Client: What chemical problem does this site pose?

Consultant: The target, a DUF1440 domain-containing protein, presents a mostly helical surface that mixes greasy side chains with polar ones. A binder must cover the former without burying the latter unpartnered. All structures and outcomes here come from computation rather than measurement.

Client: The target sequence is: MSRRTTVPEQPARPFPVGTWVLYGCGAGLLGVAAMTVGEKIEQYFTGRPSSYVPAHTLERLLSFPTRPDNERFGLNMAMHYGQGAVAAVIRAFMSVNGIRGPFADFMFISVRLMIDQTLENWTGVGAPPWTWPVNEQIIDVLHKAVYAFVTGYFTDRWLQ

The starting design, a 63-residue minibinder with two helices, is: SKEERKERIIEAFEIVVSVMKIQEYFAKKFLSPEAEKRLVAQNKVLVILMTITMEKELEEIDQ

Predicted starting complex, target first:
Amino acid sequence: MSRRTTVPEQPARPFPVGTWVLYGCGAGLLGVAAMTVGEKIEQYFTGRPSSYVPAHTLERLLSFPTRPDNERFGLNMAMHYGQGAVAAVIRAFMSVNGIRGPFADFMFISVRLMIDQTLENWTGVGAPPWTWPVNEQIIDVLHKAVYAFVTGYFTDRWLQ
Amino acid sequence: SKEERKERIIEAFEIVVSVMKIQEYFAKKFLSPEAEKRLVAQNKVLVILMTITMEKELEEIDQ
């Protein structure tokens, strides 16, 4: 004998394609913000200058004229955050398919590094990571780890 | 199901490892021995970390 048959106690949360893509992008923006903070802290101690490889990569991808770094701050920030937001769609896809937690985060570090290396090699802008001093390669991996773990925290939380 | 989720996790891991092997092949074929050595080292560390965390995740799914 049921008195309440028309109101579900907890309505289902649908995951239409646009929804989890947007949550991925949002998580990625937060991940890039965390990575940027980590980069500024690291640069304070190492004195390493900020990279404008993202800006110059985007110049090549969109056929923009090459400009000095000081004229490309806005483009650099747009590519920095945009690339992180777009890459995070992959991490959101992992979350909605049940691939979550630290395994997914380490896998996402690997995926993010593959994407970056491909873009830098295709455009010819950045030196491949394997030609860098070893300490810079390690630093880059650590920054991507910060990005991947923060992004994955939010995609896992938002896309249950 | 638990078994479906475990299969997806293992499949995702295998796909990423396969892509790493393709990257290493291109480094061997078209780049330098130092480039290949560094890429292999980076991938080996990532595979170890992914393996440890994957095994933990699979155990947690069974609980």

Each round edits the best binder so far, the baseline. Are A to F at position 35 and T to V at position 53 predicted to hurt binding?

Consultant: Binder A35 rests on target W130, and binder T53 on target P102, F103 and F106. Yes, predicted binding suffers greatly. No reliable pose emerges; phenylalanine may be too bulky for alanine's place, but neither edit is isolated.

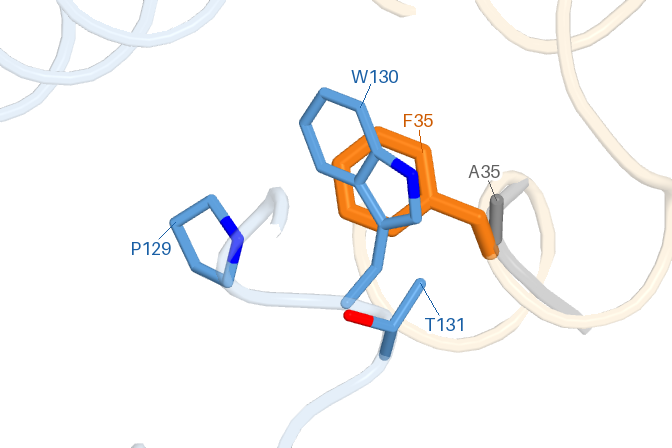
A to F at position 35, overlaid on the earlier pose near target P129, W130 and T131, with the old side chain gray, the new orange and target residues blue. The close-ups each come from a single predicted structure, whose polar contacts are dashed; the text counts only contacts that most of the models share.

Client: Characterise the effect of Q to D at position 23 and L to Y at position 49.

Consultant: Binder Q23 touches target M114 and hydrogen-bonds to Q117; binder L49 meets target F106. Strongly unfavourable: predicted binding suffers. The placement is uncertain, but aspartate may bring a poorly accommodated charge beside methionine.

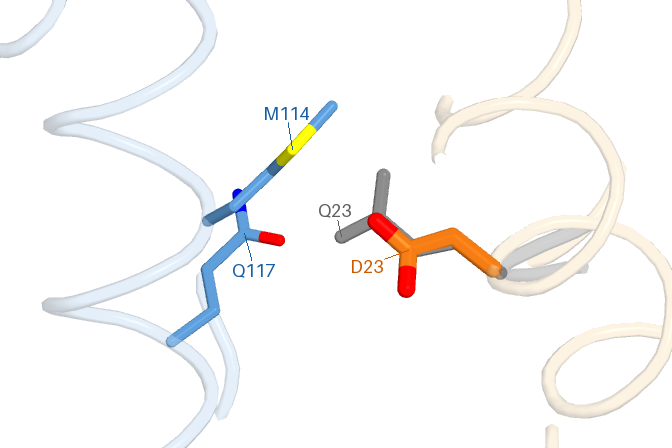
Q to D at position 23, overlaid on the earlier pose near target M114 and Q117.

Client: Does L to W at both positions 46 and 49 give better predicted affinity than the baseline has?

Consultant: Binder L46 lies against target I109 and S110, and binder L49 against target F106. No, poorer predicted affinity. No dependable pose results, perhaps because the large indole rings crowd the helices apart.

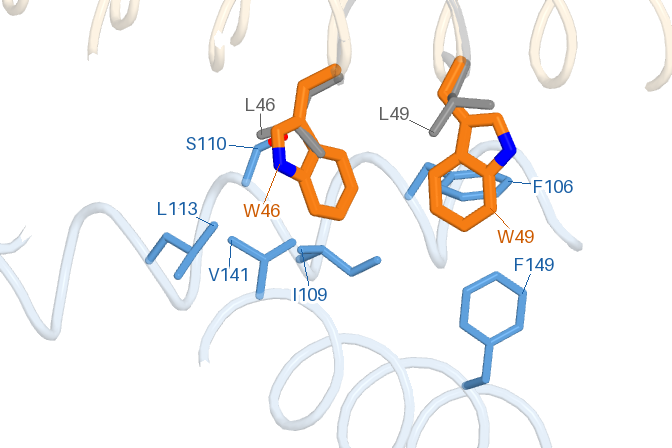
L to W at positions 46 and 49, overlaid on the earlier pose near target F106, I109 and S110.

Client: Do Q to Y at position 23 and M to W at position 54 hurt?

Consultant: Binder Q23 contacts target M114 and Q117; binder M54 touches target F103. Yes, modelled binding is far worse. Without a trustworthy pose, crowding by the larger rings is only a guess.

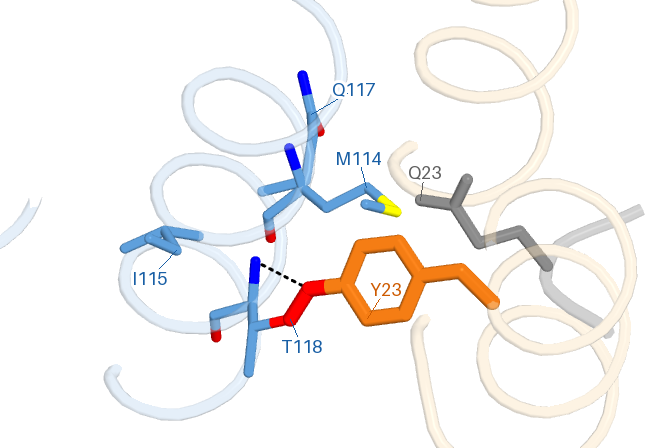
Q to Y at position 23, near target M114, Q117 and T118.

Client: What is the effect of L to Q at position 31 and S to W at position 32?

Consultant: Binder L31 leans on target W130; binder S32, in the loop, has no lasting contact. Favourable: predicted binding improves, and both edits enter the baseline. Binder W32 takes over the contact with target W130, binder Q31 has no steady partner, and binder R38 loses its hydrogen bond to that tryptophan's backbone. Either edit could supply the gain.

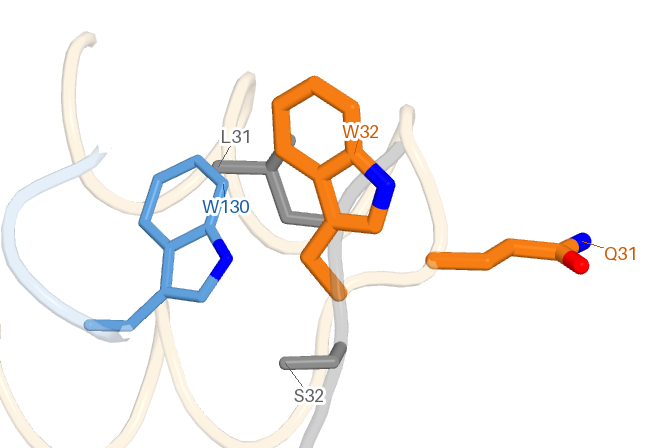
L to Q at position 31 and S to W at position 32, near target W130.

Client: Do I to A at position 9 and L to E at position 39 improve predicted affinity?

Consultant: Binder I9 sits against target F103, while binder L39 grazes target Q117. No, predicted affinity is much poorer. The pose is unresolved; lost hydrophobic cover or a partly buried glutamate could be responsible.

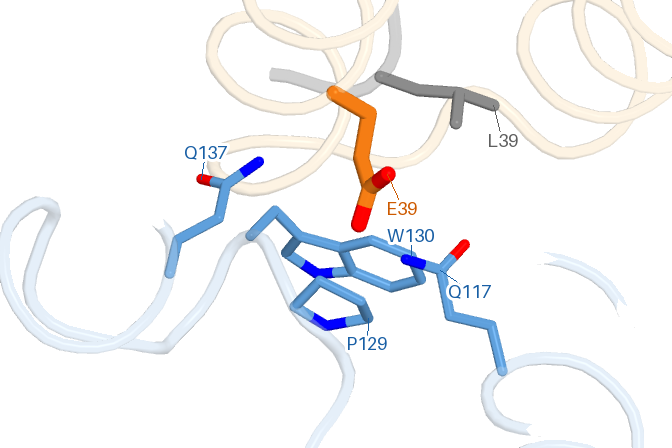
L to E at position 39, overlaid on the earlier pose near target Q117, W130 and Q137.

Client: Is there a cost to S to G at position 1 and E to Q at position 57?

Consultant: Binder S1 has no regular partner, and binder E57 brushes target R100. Yes, predicted binding weakens. Binder G1 skims target E9, and binder Q57 hydrogen-bonds to target R100's backbone. Binder R5 loses contact with target G98 and moves away from R100. Removing a negative charge near that arginine may contribute.

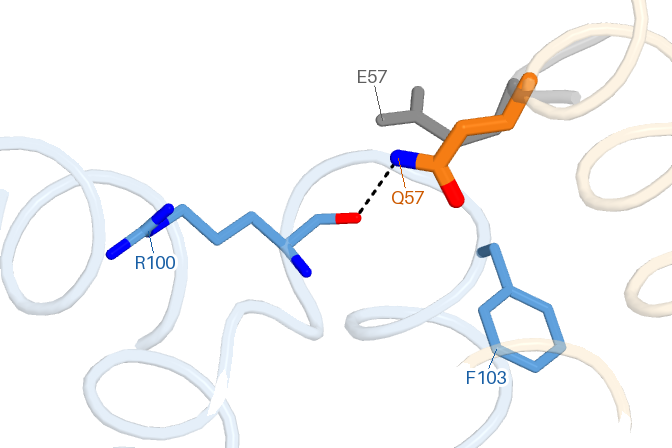
E to Q at position 57, near target R100 and F103.

Client: Characterise W to S at position 32 with R to K at position 38.

Consultant: Binder W32 touches target W130. Binder R38 lies against target W130, V134 and Q137, hydrogen-bonding to Q137 and the backbones of P129 and W132. Unfavourable: computed binding suffers. Binder K38 touches target W130 and bonds to its backbone; binder Q31 also meets it, and S32 only grazes it. Lysine probably cannot reproduce arginine's branching hydrogen bonds.

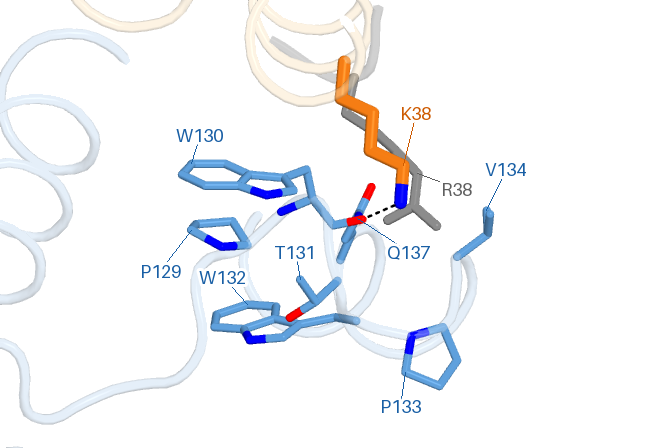
R to K at position 38, near target P129, W130, W132 and Q137.

Client: Does S to G at position 1 with W to S at position 32 give better predicted affinity?

Consultant: Binder S1 holds no steady contact, and binder W32 rests on target W130. Yes, far better predicted affinity, making this the baseline. Neither new residue engages the target consistently, and binder Q23 stops packing against target M114, so the contacts don't explain the gain. Both edits also appear in losing pairs, which shows the risk of judging an edit from one pairing.

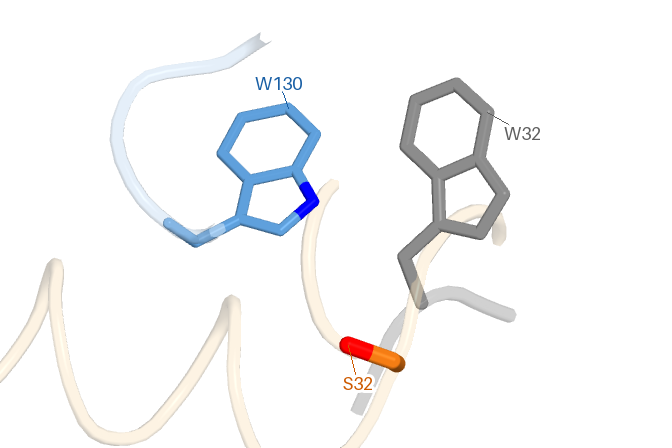
W to S at position 32, near target W130.

Client: Do A to E at position 35 and Q to R at position 42 hurt?

Consultant: Binder A35 just reaches target W130; binder Q42 hydrogen-bonds to target Q137 and touches V141. Yes, predicted binding falls sharply. No convincing pose appears. Both edits add bulk and charge where room may be limited.

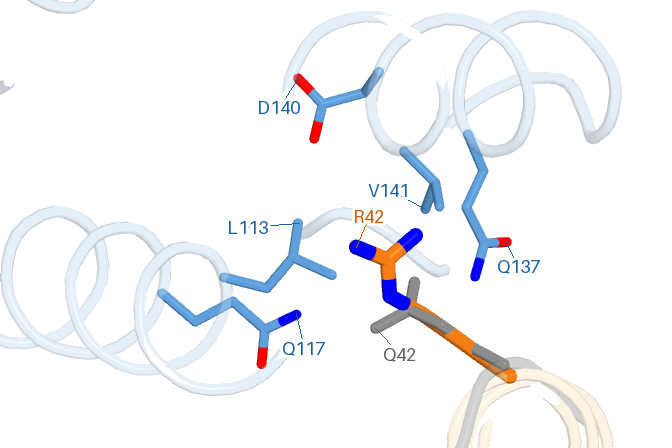
Q to R at position 42, overlaid on the earlier pose near target Q137, D140 and V141.

Client: How would you characterise R to E at position 5 with L to I at position 46?

Consultant: Binder R5 hydrogen-bonds to target G98's backbone but sits near the like-charged target R100. Binder L46 contacts target I109 and S110. Favourable: modelled binding improves, and both edits join the baseline.

Binder E5 has no stable contact, while binder I46 adds target F106. The pose shifts: binder A12 and V16 gain target F103, binder V19 replaces A12 on target M107, and binder R8 leaves target N97. Relieved repulsion, a better fit for branched isoleucine, or both may be at work.

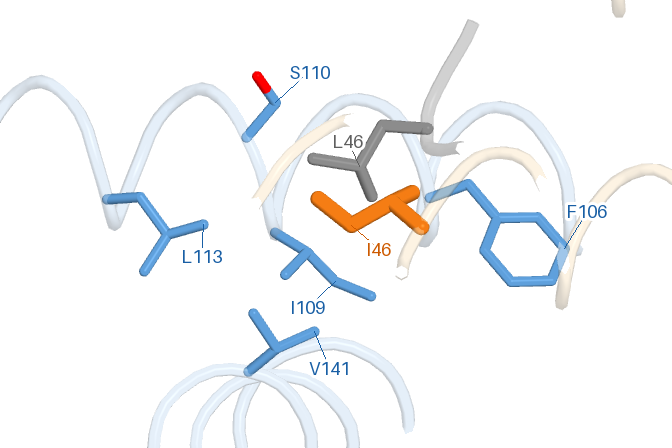
L to I at position 46, near target F106, I109 and S110.

Client: Do V to I at position 16 and Q to S at position 31 raise predicted affinity?

Consultant: Binder V16 covers target F103 and M107. In the shifted pose, binder Q31 hydrogen-bonds to target Q117 and T118 and touches N121. No, expected affinity is far poorer. There is no reliable pose; serine may be too short for those bonds, or isoleucine too large for valine's place.

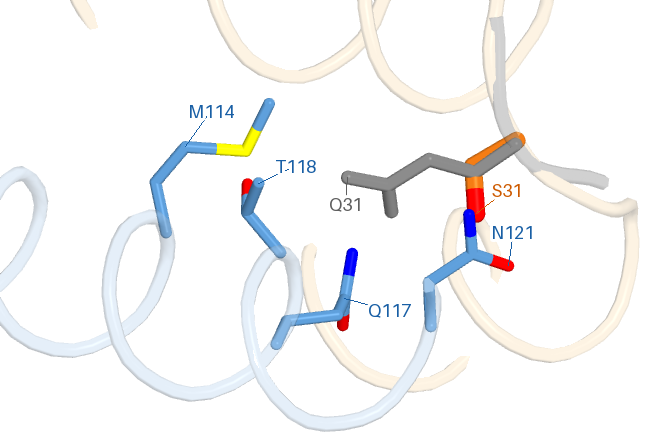
Q to S at position 31, overlaid on the earlier pose near target Q117, T118 and N121.

Client: Are Q to R at position 31 and Q to L at position 42 harmful?

Consultant: Binder Q31 bonds to target Q117 and T118. Binder Q42 now touches target L113 and V141, hydrogen-bonding to D140 and Q137's backbone. Yes, predicted binding is much weaker. The placement is uncertain, but leucine's side chain cannot hydrogen-bond, and arginine cannot replace glutamine as an acceptor.

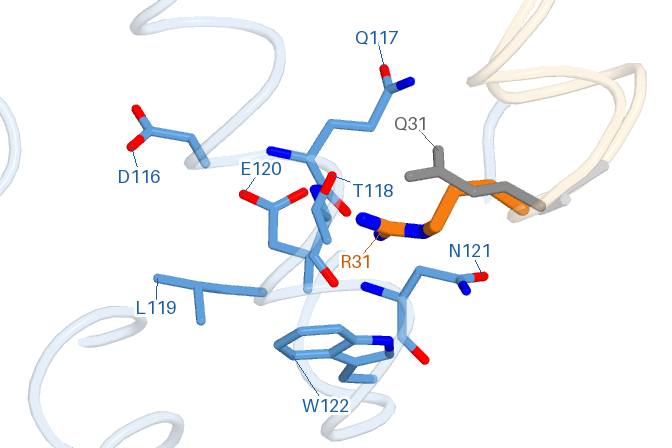
Q to R at position 31, overlaid on the earlier pose near target Q117, T118 and N121.

Client: Characterise Q to R at position 23 with R to Q at position 38.

Consultant: Binder Q23 hydrogen-bonds to target S110 and touches M114; binder R38 forms a salt bridge with target E120 and lies against W132. Very unfavourable: predicted binding suffers. Binder R23 only skims the target helix, binder Q38 meets target W130, and binder Q31 loses its hydrogen bonds. Disrupting these polar links plausibly explains the drop.

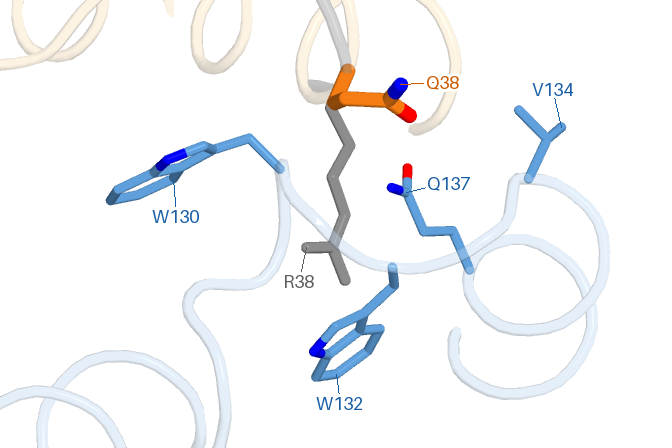
R to Q at position 38, with the old binder overlaid on the new pose near target W130 and W132.

Client: Do Q to M at position 31 and A to S at position 35 give better predicted affinity?

Consultant: Binder Q31 bonds to target Q117 and T118; binder A35 nestles against target Q117 and hydrogen-bonds to it through its own backbone. No, computed affinity is much poorer. Binder M31 touches target M114, Q117, T118 and N121, while binder S35 merely grazes target Q117 and N121. Greasy contact seems a poor substitute for hydrogen bonds here.

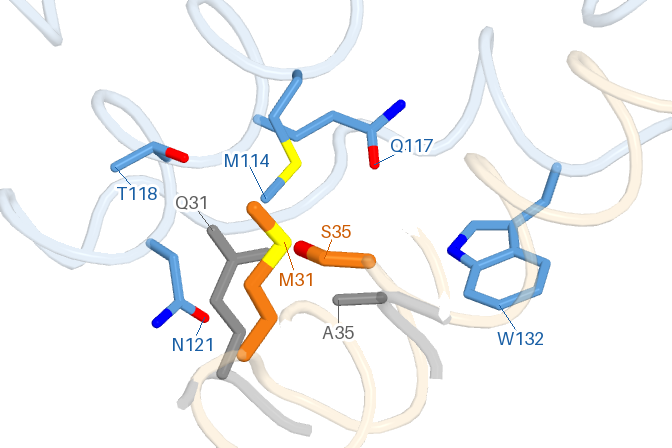
Q to M at position 31 and A to S at position 35, near target M114, Q117, T118 and N121.

Client: Do F to L at position 26 and E to Q at position 34 hurt?

Consultant: Binder F26 lightly touches target M114, and binder E34 rests on target P129. Yes, predicted binding drops steeply. Binder L26 has no steady contact, binder Q34 brushes target W130, and the pose shifts, taking binder A12 and V16 off target F103. The lost ring may help hold the binder's shape or orientation.

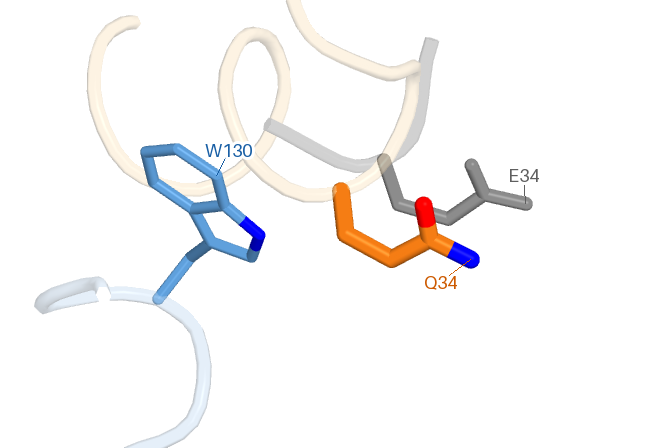
E to Q at position 34, with the old binder overlaid on the new pose near target W130.

Client: What is the effect of F to W at position 13 and L to F at position 49?

Consultant: Binder F13 meets target F103, and binder L49 meets target F106. Neutral: predicted binding is essentially unaltered, and the baseline stays. Each replacement keeps the same partner, suggesting room for these larger rings but no reward.

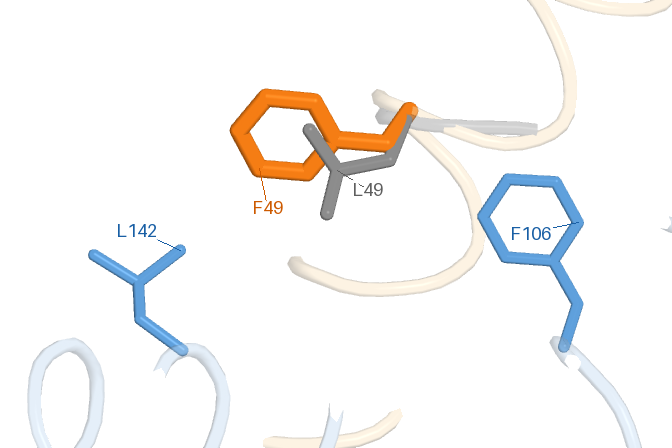
L to F at position 49, near target F106 and L142.

Client: Do E to Q at position 34 and A to G at position 41 improve predicted affinity?

Consultant: Binder E34 contacts target P129, and binder A41 grazes target Q137. No, predicted affinity is about equal, so neither is kept. Binder Q34 lies against target W130, and binder G41 has no lasting contact. Glutamine seems tolerable here, which points to position 26 for the earlier loss without proving it.

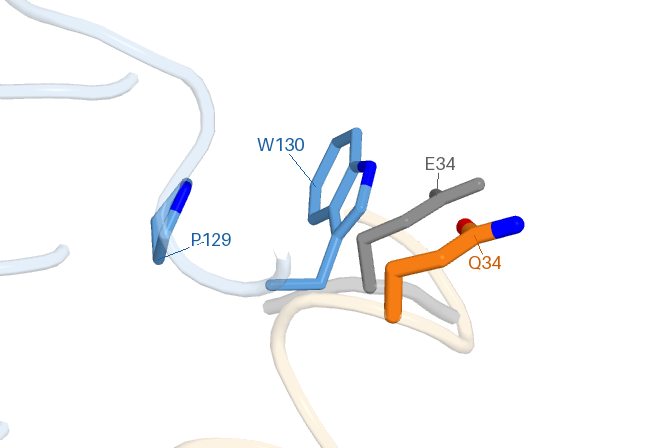
E to Q at position 34, near target P129 and W130.

Client: Which design ranks best overall?

Consultant: The one with S to G at position 1, R to E at position 5, L to Q at position 31 and L to I at position 46. It is predicted to bind far better than the start, with a confidently modelled interface.

Its sequence is: GKEEEKERIIEAFEIVVSVMKIQEYFAKKFQSPEAEKRLVAQNKVIVILMTITMEKELEEIDQ

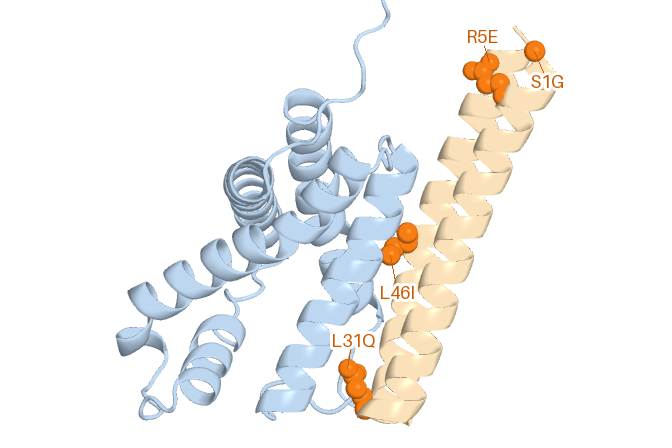
The whole final complex, with the target pale blue, the binder pale orange and side chains that differ from the start as orange spheres.

Client: What does this target want from a binder?

Consultant: The predictions favour hydrophobic cover over target F103, F106, M107 and I109, supplied by binder I9, A12, F13, V16, V19, I46, L49, M50 and T53. Further along, they favour matched polar partners: binder Q23 and N43 for target S110, binder Q31 for target Q117 and T118, binder R38 for target E120, and binder Q42 for target Q137 and D140. They also favour keeping the binder's small A35 and probably its aromatic F26.

They disfavour replacing those glutamines or that arginine, enlarging binder position 35, putting tryptophan at both 46 and 49, and possibly placing positive charge near target R100. Since the edits come in pairs, each preference at a single position remains an inference.